# Designing a minibinder against a YajG family lipoprotein

Target, YajG family lipoprotein from Oceanospirillaceae: MRFLMMSVFASLLLLSGCSKFQPHQVDLQALHPKIDTKQRLPEGLTVEVETRDLRPDSLIGYRISRLSDRAPVELALPANMQINQGAKVALVKLDATPVASNAEVKLVLVLTDLSYSATVEALQTVTVKAGLEVKASKYNRSYTGNYNSQKQHQFVATPDLQENQAIVQEIILETLSRAFSDPQLLDFISQ

Starting minibinder: QPPLSFSERFTPENQKLIAEQLERHGLGKFLKADGRVDEDDPEIKEINSLEDLQAFIVRKRSQ

Modelled complex:
């Protein structure tokens, strides 16, 4: 009786001991883009922000083990919600007032690209890319800017979830910073 | 039901942003000596969003 119960318990532990190369669920977290210009918007200018993510799903790419196993890298939360908050932070840093409706300026930000790719040689090289289209409208006029960023990172070991979250967050932040530091966009919003 | 405190309404990152915006716009009297927002100030208690912050700054700078 005791040996039989011990054998069953040990067998259950062996079944649970197998591990697989796991997916990563990446959270962009709070986005606070750096504004790389001294240009500011007129104080009291109201801006309404809409964000869209027209990508087909949450998948942004695949992570790779040193044994060539692949696992998906996905967004944990809708990127448009997190980018919307980041854009509002950028507007506050630019001295504008983000409002829910009836703004002087309407911005539509479209996430056009977000990708994660990895290759393995002596080191693992991860390439992250992001793209945003910013459509600004004021009265009967409009402006469209396109902002793309790419960065490569090298790792000795396969990057963990925290490292992957950091590099994906970074590329989104850089792309937001390029958009909200663009003098042509800021000139259009100001006029 | 007690109202949410400044620290409960805003993330730490947004609290830092609000302090930086107040200082940059000459409203440092609403900050404590350590640079944090004086959340006990009655006017600060009315700030519940980044929209409220920017409206507050515009109003104070027009006075």
């Amino acid at each position: 009786m005791r040996f039989l119960m011990m054998s069953v318990f040990a067998s259950l532990l062996l079944l649970s001991g197998c591990s697989k190369f796991q997916p990563h669920q990446v959270d962009l977290q709070a986005l606070h883009p750096k504004i790389d210009t001294k240009q500011r918007l007129p104080e009291g200018l109201t801006v309404e922000v809409e964000t869209r993510d027209l990508r087909p799903d949450s998948l942004i790419g695949y992570r790779i083990s040193r044994l060539s196993d692949r696992a998906p890298v996905e967004l944990a939360l809708p990127a448009n919600m997190q980018i919307n908050q980041g854009a509002k932070v950028a507007l506050v840093k630019l001295d504008a007032t983000p409002v829910a409706s009836n703004a002087e300026v309407k911005l539509v930000l479209v996430l056009t690209d977000l990708s994660y790719s990895a290759t393995v040689e002596a080191l693992q090289t991860v390439t992250v890319k992001a793209g945003l289209e910013v459509k600004a409208s004021k009265y009967n006029r409009s402006y469209t800017g396109n902002y793309n960023s790419q960065k490569q990172h090298q790792f000795v070991a396969t990057p963990d979830l925290q490292e992957n979250q950091a590099i994906v967050q970074e590329i989104i932040l850089e792309t937001l910073s390029r958009a909200f530091s663009d003098p042509q966009l800021l000139d259009f919003i100001s006029q | 039901q007690p109202p949410l405190s400044f620290s409960e309404r805003f993330t730490p990152e947004n609290q830092k942003l609000i302090a930086e915006q107040l200082e940059r716009h000459g409203l440092g009297k609403f900050l404590k000596a350590d640079g944090r927002v004086d959340e006990d100030d009655p006017e600060i208690k009315e700030i519940n969003s980044l929209e409220d912050l920017q409206a507050f700054i515009v109003r104070k700078r027009s006075q």

Every structure and every binding outcome described here is a computed prediction; none comes from an assay.

## Glu13 to Leu, Asn14 to Asp and Glu51 to Phe

This design changes two residues on the binder's helix 1 and one on its helix 3. In the starting binder, Glu13 lies against the target's loop residue His32, Asn14 hydrogen-bonds to that same histidine, and Glu51 rests against the target's Val99.

In silico, the three substitutions together should raise affinity for the target. Leu13 still covers His32, and Asp14 keeps the hydrogen bond. Phe51 now reaches the target's Lys88, Val92 and Pro98. Elsewhere, the binder's Gln21 gains a hydrogen bond to Asp95, while Leu17 gives up Val89. A likely reason is that an aromatic ring suits the hydrophobic Val92 and Pro98 better than a charged glutamate does, though the trial does not separate the three changes. All three carry forward into the baseline.

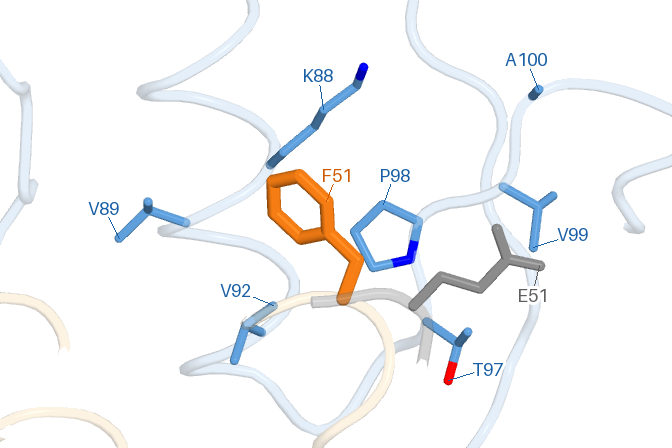
Close-up of Glu51 to Phe, with the old side chain gray, the new one orange and the target's residues, including Lys88, Val92, Pro98 and Val99, blue. These views use one predicted model apiece and draw its polar contacts as dashes; a bond that most other predictions lack is treated as absent in the text.

## Leu53 to His

Leu53 sits on the binder's helix 3, where it makes only slight contact with the target's Val92. The substitution trades a hydrophobic side chain for a polar ring.

Following Leu53 to His, the modelled binder–target complex shows severely impaired binding. The binder no longer has a dependable predicted placement, so no new contacts can be read for His53. Histidine's polarity may be unwelcome here, but the small contact lost does not account for so large a drop. The baseline keeps Leu53.

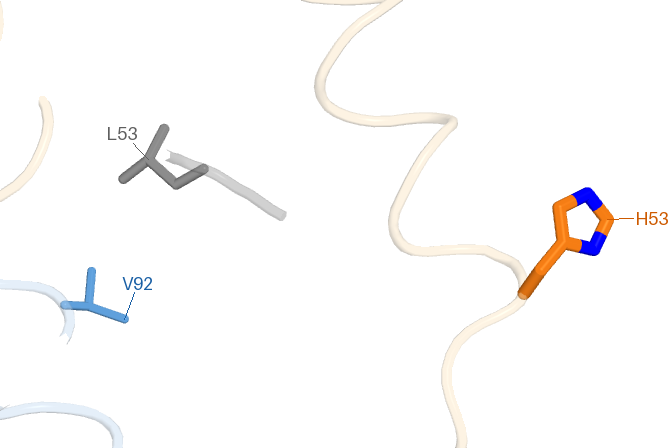
Close-up of Leu53 to His, laid onto the earlier design's pose, beside the target's Val92.

## Gln21 to Met, Arg24 to Asn and Arg61 to Lys

All three baseline residues make polar contacts. On helix 1, Gln21 hydrogen-bonds to the target's Val92 backbone and to Asp95. Arg24 forms a salt bridge with Asp95 and hydrogen-bonds to the Lys93 backbone, despite lying close to the like-charged Arg40. On helix 3, Arg61 pairs with the target's Glu43.

Carrying these three substitutions, the binder is probably a much weaker binder than the running best. Its position on the target is no longer predicted with confidence. Methionine cannot replace glutamine's side-chain hydrogen bonds, and asparagine lacks arginine's charge, which plausibly explains part of the loss; Lys61 at least retains a positive charge. The individual shares remain unknown, and the baseline is unchanged.

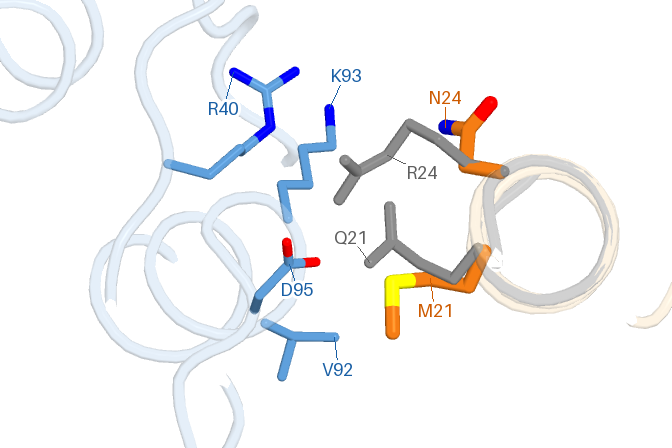
Close-up of Arg24 to Asn and Gln21 to Met, laid onto the earlier design's pose, with the target's Arg40, Val92, Lys93 and Asp95.

## Leu17 to Phe and Phe51 to Leu

This pair enlarges one hydrophobic side chain and shrinks another. In the baseline, Leu17 on helix 1 lies against the target's His32, Val92 and Lys93, while Phe51 on helix 3 covers Lys88, Val92 and Pro98.

Engineered into the running best, the paired mutations are predicted to loosen binding to the target greatly. No trustworthy arrangement of the two proteins emerges, so the new side chains' contacts are unknown. Both replacements remain hydrophobic, so a change in polarity cannot be the cause; size and shape may matter, but the pair does not show which position is responsible. Neither change is kept.

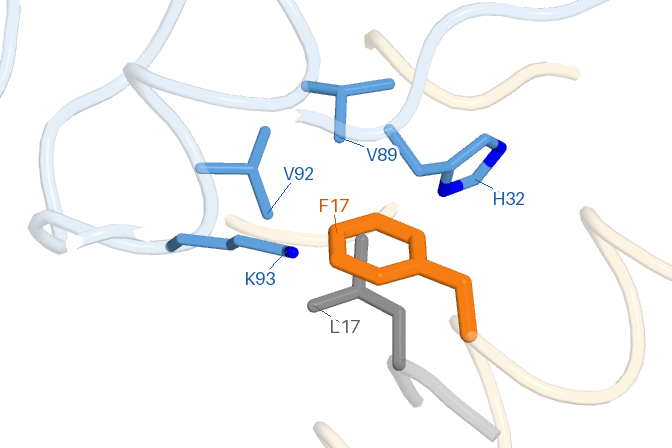
Close-up of Leu17 to Phe, with the target's His32, Val89, Val92 and Lys93.

## Leu13 to His, Leu17 to Met and Leu50 to Ser

Three leucines change at once. Leu13 and Leu17 both touch the target's His32 from helix 1, with Leu17 also reaching Val92 and Lys93. Leu50, on helix 3, only grazes Val89 and Val92.

For this triple variant, binding to the target probably deteriorates sharply. The predicted complex is too uncertain to assign contacts to the new residues. Small, polar serine is a poor substitute for leucine beside two valines, which may contribute, but the three effects cannot be separated. The baseline retains all three leucines.

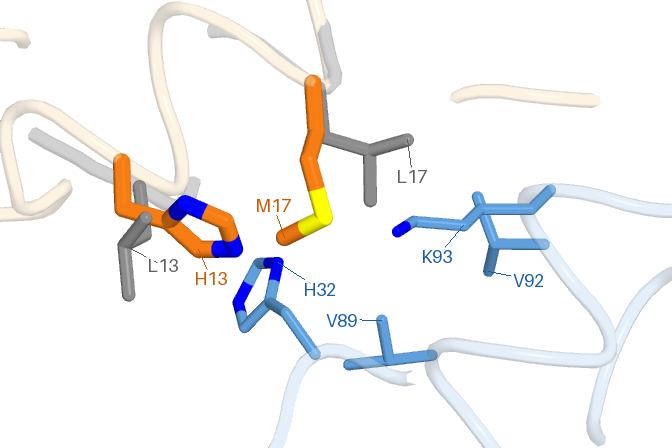
Close-up of Leu17 to Met and Leu13 to His, laid onto the earlier design's pose, with the target's His32, Val89, Val92 and Lys93.

## Leu17 to Phe

Here the helix 1 substitution is made alone. The baseline's Leu17 rests against the target's His32, Val92 and Lys93, with Phe51 left in place.

In silico, Leu17 to Phe should lower affinity for the target, though the loss is smaller than when Phe51 also became leucine. This time the complex can be read: Phe17 keeps all of leucine's contacts and adds Val89. Yet Gln21 loses its hydrogen bond to Asp95, His25 loses its hydrogen bond to Glu43, and Arg24 no longer lies against Arg40. The larger ring probably costs more in neighboring polar contacts than it gains in hydrophobic ones. Leu17 stays.

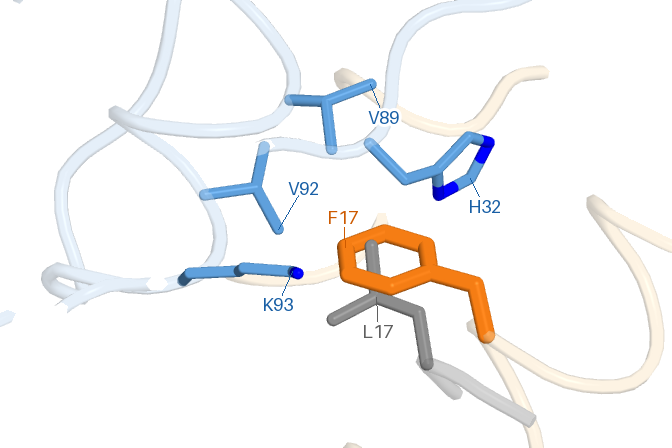
Close-up of Leu17 to Phe as a single substitution, with the target's His32, Val89, Val92 and Lys93.

## Gln21 to Glu and Phe51 to Asp

Both substitutions introduce a negative charge. Gln21 hydrogen-bonds to the target's Val92 backbone and Asp95, while Phe51 lies over Lys88, Val92 and Pro98.

Following Gln21 to Glu with Phe51 to Asp, the modelled complex shows severely impaired binding. The prediction settles on no reliable pose. Glu21 would bring a negative charge toward the target's own Asp95, a probable source of repulsion, although the data do not divide the loss between the two sites. The baseline carries on with Gln21 and Phe51.

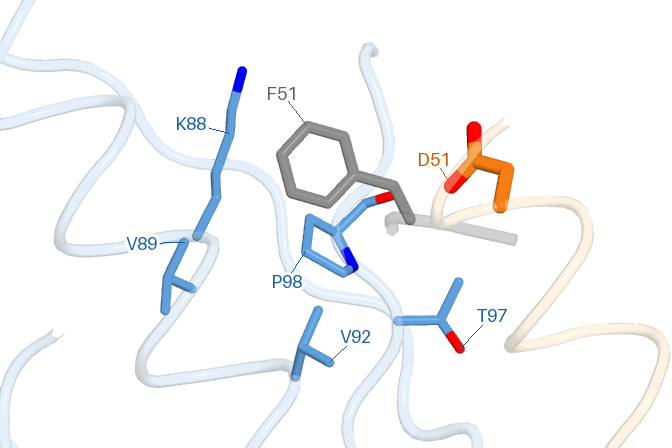
Close-up of Phe51 to Asp, laid onto the earlier design's pose, with the target's Lys88, Val89, Val92, Thr97 and Pro98.

## Leu17 to Glu and Arg24 to Ala

These helix 1 changes add a charge at one position and remove one at another. Leu17 contacts the target's His32, Val92 and Lys93; Arg24 bridges to Asp95 and hydrogen-bonds to the Lys93 backbone.

Carrying both substitutions, the binder is probably a far weaker binder than the running best. Its docking cannot be modelled with any certainty. Alanine has no charge with which to answer Asp95, a plausible part of the cost, but Glu17 arrives at the same time and may matter as much. Neither enters the baseline.

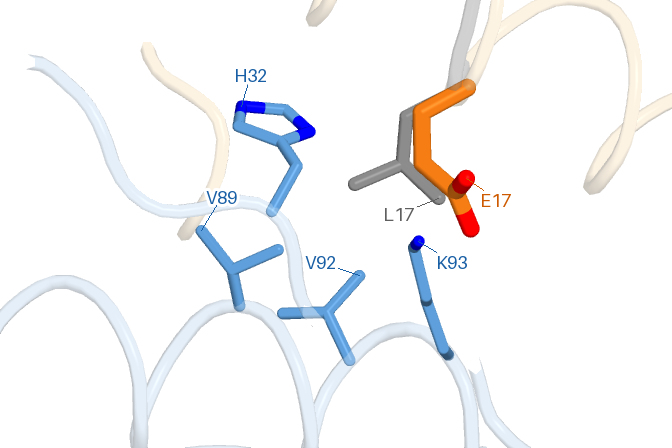
Close-up of Leu17 to Glu, laid onto the earlier design's pose, with the target's His32, Val89, Val92 and Lys93.

## Leu13 to His and Gln54 to Asn

Leu13 lies against the target's His32 from helix 1. Gln54, on helix 3, hydrogen-bonds to Glu43 and rests against Glu43 and Asp95.

Engineered into the running best, the two mutations are predicted to tighten binding to the target. His13 still covers His32. Asn54 gives up Glu43 but hydrogen-bonds to the backbone of Val92 and Ala96 while staying against Asp95. Leu17 loses His32, and Phe51 exchanges Val92 for Val89. The shorter amide's backbone hydrogen bonds are a likely source of the gain, though two changes came together. Both His13 and Asn54 join the baseline.

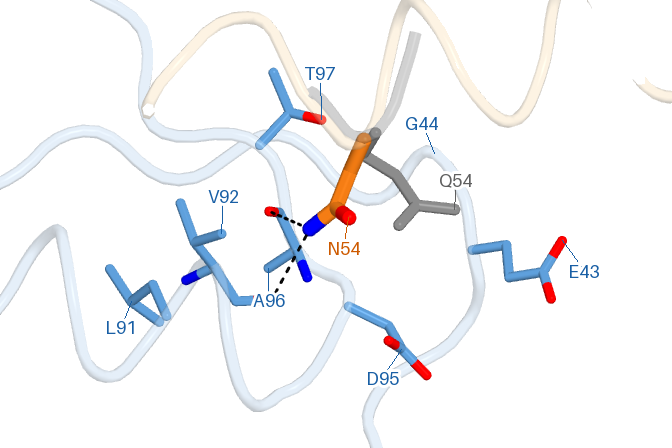
Close-up of Gln54 to Asn, with the target's Glu43, Val92, Asp95, Ala96 and neighboring residues.

## Phe51 to Lys, Asn54 to Ile and Arg61 to His

All three substitutions fall on helix 3. Phe51 now lies against the target's Lys88, Val89 and Pro98; Asn54 hydrogen-bonds to the Val92 and Ala96 backbone; Arg61 holds its salt bridge with Glu43.

For this triple variant, binding to the target probably deteriorates greatly, and no firm binding position is predicted. Isoleucine's side chain cannot form hydrogen bonds, so Asn54's backbone contacts would be lost. Lys51 would also set a positive charge near Lys88, and the separate contributions cannot be told apart. The baseline is left alone.

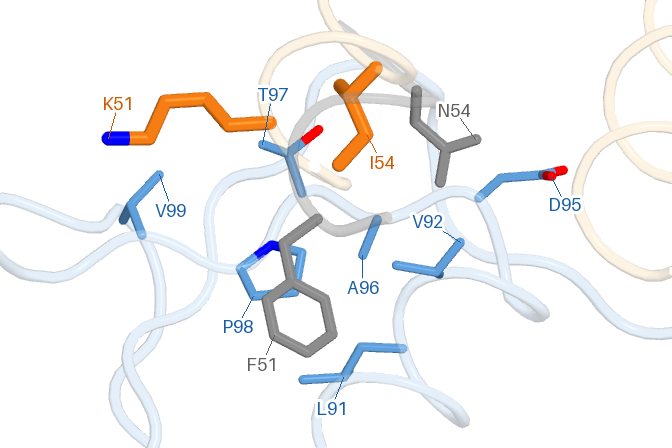
Close-up of Phe51 to Lys and Asn54 to Ile, laid onto the earlier design's pose, with target residues including Val92, Ala96 and Pro98.

## Asp14 to Tyr and Gln21 to Glu

Asp14 hydrogen-bonds to the target's His32, and Gln21 to the Val92 backbone and Asp95. One substitution replaces an acid with a bulky aromatic; the other replaces a neutral amide with an acid.

In silico, the pair should lower affinity for the target by a wide margin. The model finds no convincing placement for the binder. As in the earlier design with Glu21, negative charge facing Asp95 is a reasonable suspect, but Tyr14 is an equally untested partner. Asp14 and Gln21 remain.

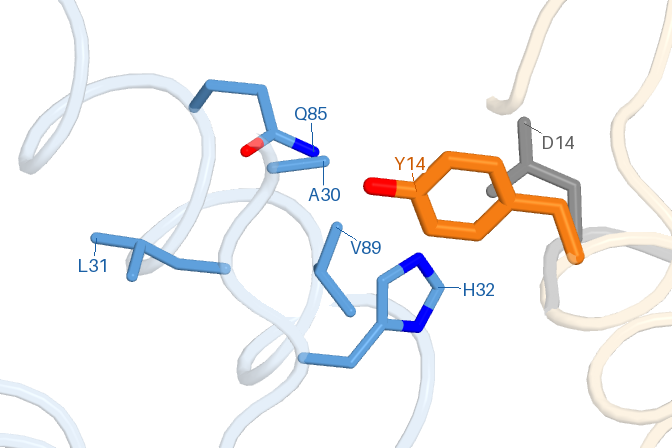
Close-up of Asp14 to Tyr, laid onto the earlier design's pose, with the target's Ala30, His32, Gln85 and Val89 among those drawn.

## Arg24 to Lys, Phe51 to Tyr and Ala55 to Ser

These are three conservative changes. Arg24 pairs with the target's Asp95 and lies against Arg40, Phe51 covers Lys88, Val89 and Pro98, and Ala55 only brushes Thr97.

Following the three substitutions, the modelled complex shows severely impaired binding, with no settled pose to inspect. Lysine keeps the positive charge and tyrosine keeps the aromatic ring, so the contacts do not explain the size of the loss. The baseline holds its original three residues.

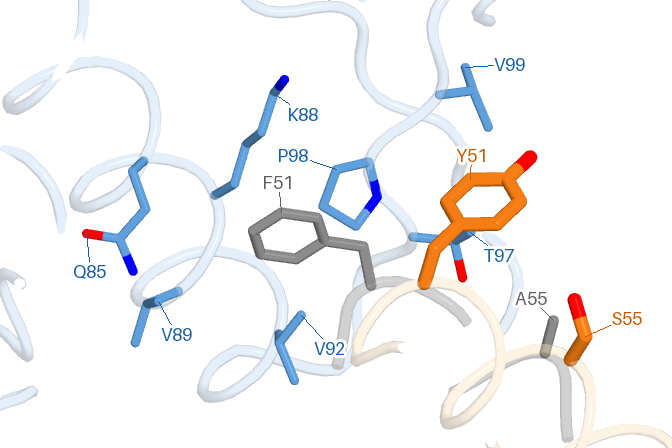
Close-up of Phe51 to Tyr and Ala55 to Ser, laid onto the earlier design's pose, with target residues including Lys88, Val89, Thr97 and Pro98.

## His13 to Leu

This substitution returns position 13 to leucine while Asn54 stays. The baseline's His13 lies against the target's His32.

Carrying His13 to Leu, the binder is probably a stronger binder than the running best. Leu13 keeps the contact with His32, and Leu17 regains its own. A hydrophobic side chain seems to suit this spot better than a second histidine. The result also clarifies the earlier pair: this design differs from the Leu13, Gln54 baseline only by Asn54, so Asn54 is predicted to help by itself. Leu13 is carried forward.

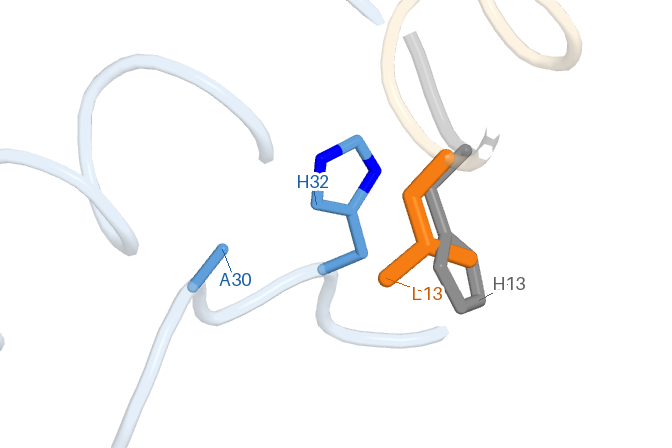
Close-up of His13 to Leu, with the target's Ala30 and His32.

## Leu17 to Glu, Gln21 to Asp and Arg24 to Lys

This helix 1 trio adds two acids and swaps one base for another. Leu17 touches the target's His32, Val92 and Lys93; Gln21 hydrogen-bonds to the Val92 backbone and Asp95; Arg24 pairs with Asp95 and hydrogen-bonds to the Lys93 backbone.

Engineered into the running best, the three mutations are predicted to loosen binding to the target drastically. The binder's location becomes too doubtful to describe. Asp21 would probably repel Asp95, but no single change can be blamed. The baseline does not move.

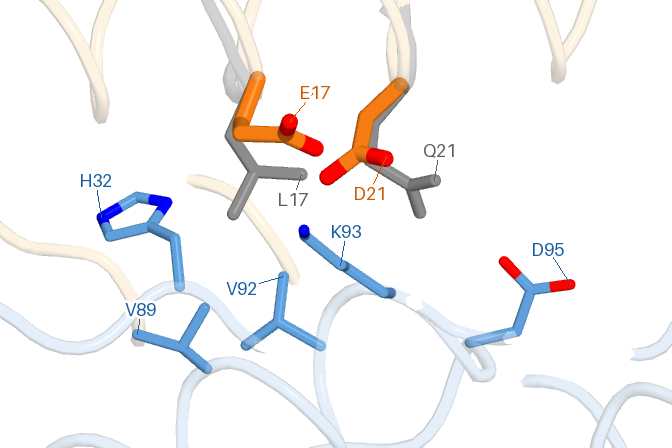
Close-up of Leu17 to Glu and Gln21 to Asp, laid onto the earlier design's pose, with the target's His32, Val89, Val92, Lys93 and Asp95.

## Asn54 to Ala

Asn54 is tested alone. Its side chain hydrogen-bonds to the target's Val92 and Ala96 backbone and rests against Asp95.

For the Asn54 to Ala variant, binding to the target probably deteriorates severely, and a confident complex is no longer predicted. Alanine's side chain cannot hydrogen-bond, which fits a real role for the asparagine amide. Asn54 stays.

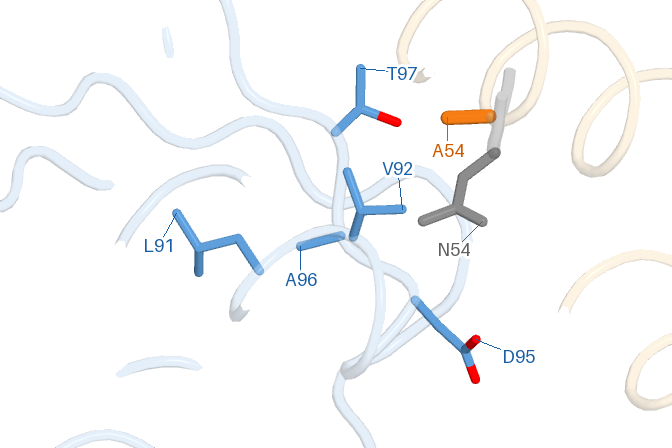
Close-up of Asn54 to Ala, laid onto the earlier design's pose, with the target's Leu91, Val92, Asp95, Ala96 and Thr97.

## Leu17 to Phe, Leu50 to Met and Phe51 to Ala

Leu17 lies against the target's His32, Val92 and Lys93, Leu50 skims His32, Val89 and Val92, and Phe51 covers Lys88 and Pro98.

In silico, the three substitutions should lower affinity for the target by a large amount, and the binder's pose cannot be trusted. Alanine is too small to replace phenylalanine's hydrophobic surface, a plausible contributor, though the other two changes cloud the reading. None is adopted.

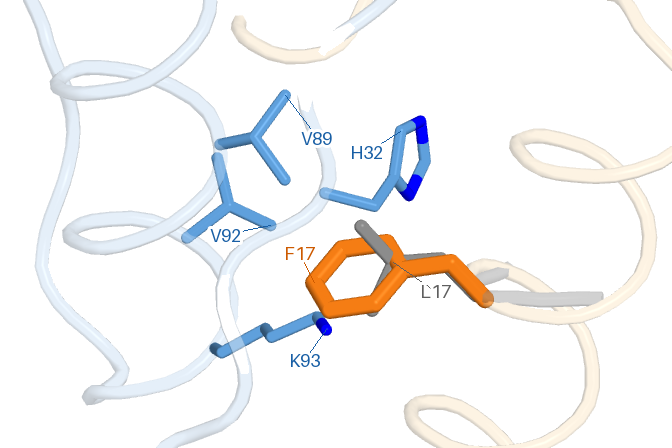
Close-up of Leu17 to Phe, laid onto the earlier design's pose, with the target's His32, Val89, Val92 and Lys93.

## The best design

The best design overall is the baseline with Leu13, Asp14, Phe51 and Asn54, predicted to bind far better than the starting binder.

Final minibinder: QPPLSFSERFTPLDQKLIAEQLERHGLGKFLKADGRVDEDDPEIKEINSLFDLNAFIVRKRSQ

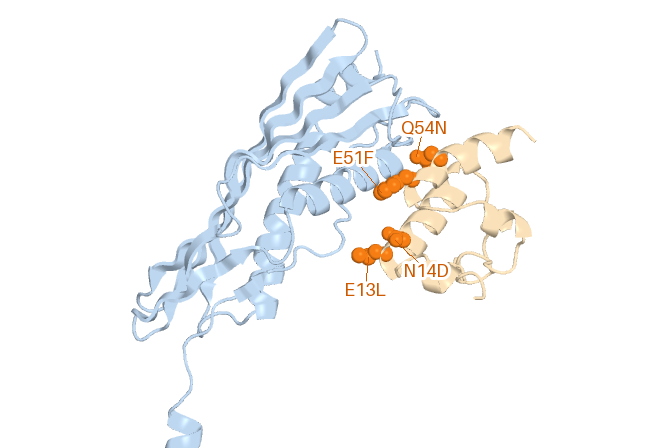
The whole final complex, with the target pale blue, the binder pale orange and the side chains that differ from the start shown as orange spheres.

## What this target wants from a binder

The predictions favor a hydrophobic patch framed by precise polar contacts. On helix 1, position 13 favors leucine over histidine against the target's His32, and position 17 favors leucine over the larger phenylalanine. Asp14 keeps a hydrogen bond to His32, though its own benefit is never isolated.

Position 54 gives the clearest polar lesson: asparagine is favored over glutamine, and alanine alone is very costly. The side chain should reach the backbone of Val92 and Ala96. Leu53 is also worth keeping, since histidine alone is predicted to be very harmful, for reasons its contacts do not reveal.

Other advice is more tentative because the changes came in groups. Phe51 suits the surface around Lys88 and Pro98; every design replacing it with leucine, tyrosine, alanine, aspartate or lysine fares much worse. Gln21 is best left neutral and able to hydrogen-bond, avoiding acids near Asp95. Arg24 and Arg61 answer Asp95 and Glu43, and even lysine appears only in designs that lose badly, so positive charge alone may not suffice. The predictions therefore favor keeping these residues and testing any replacement singly.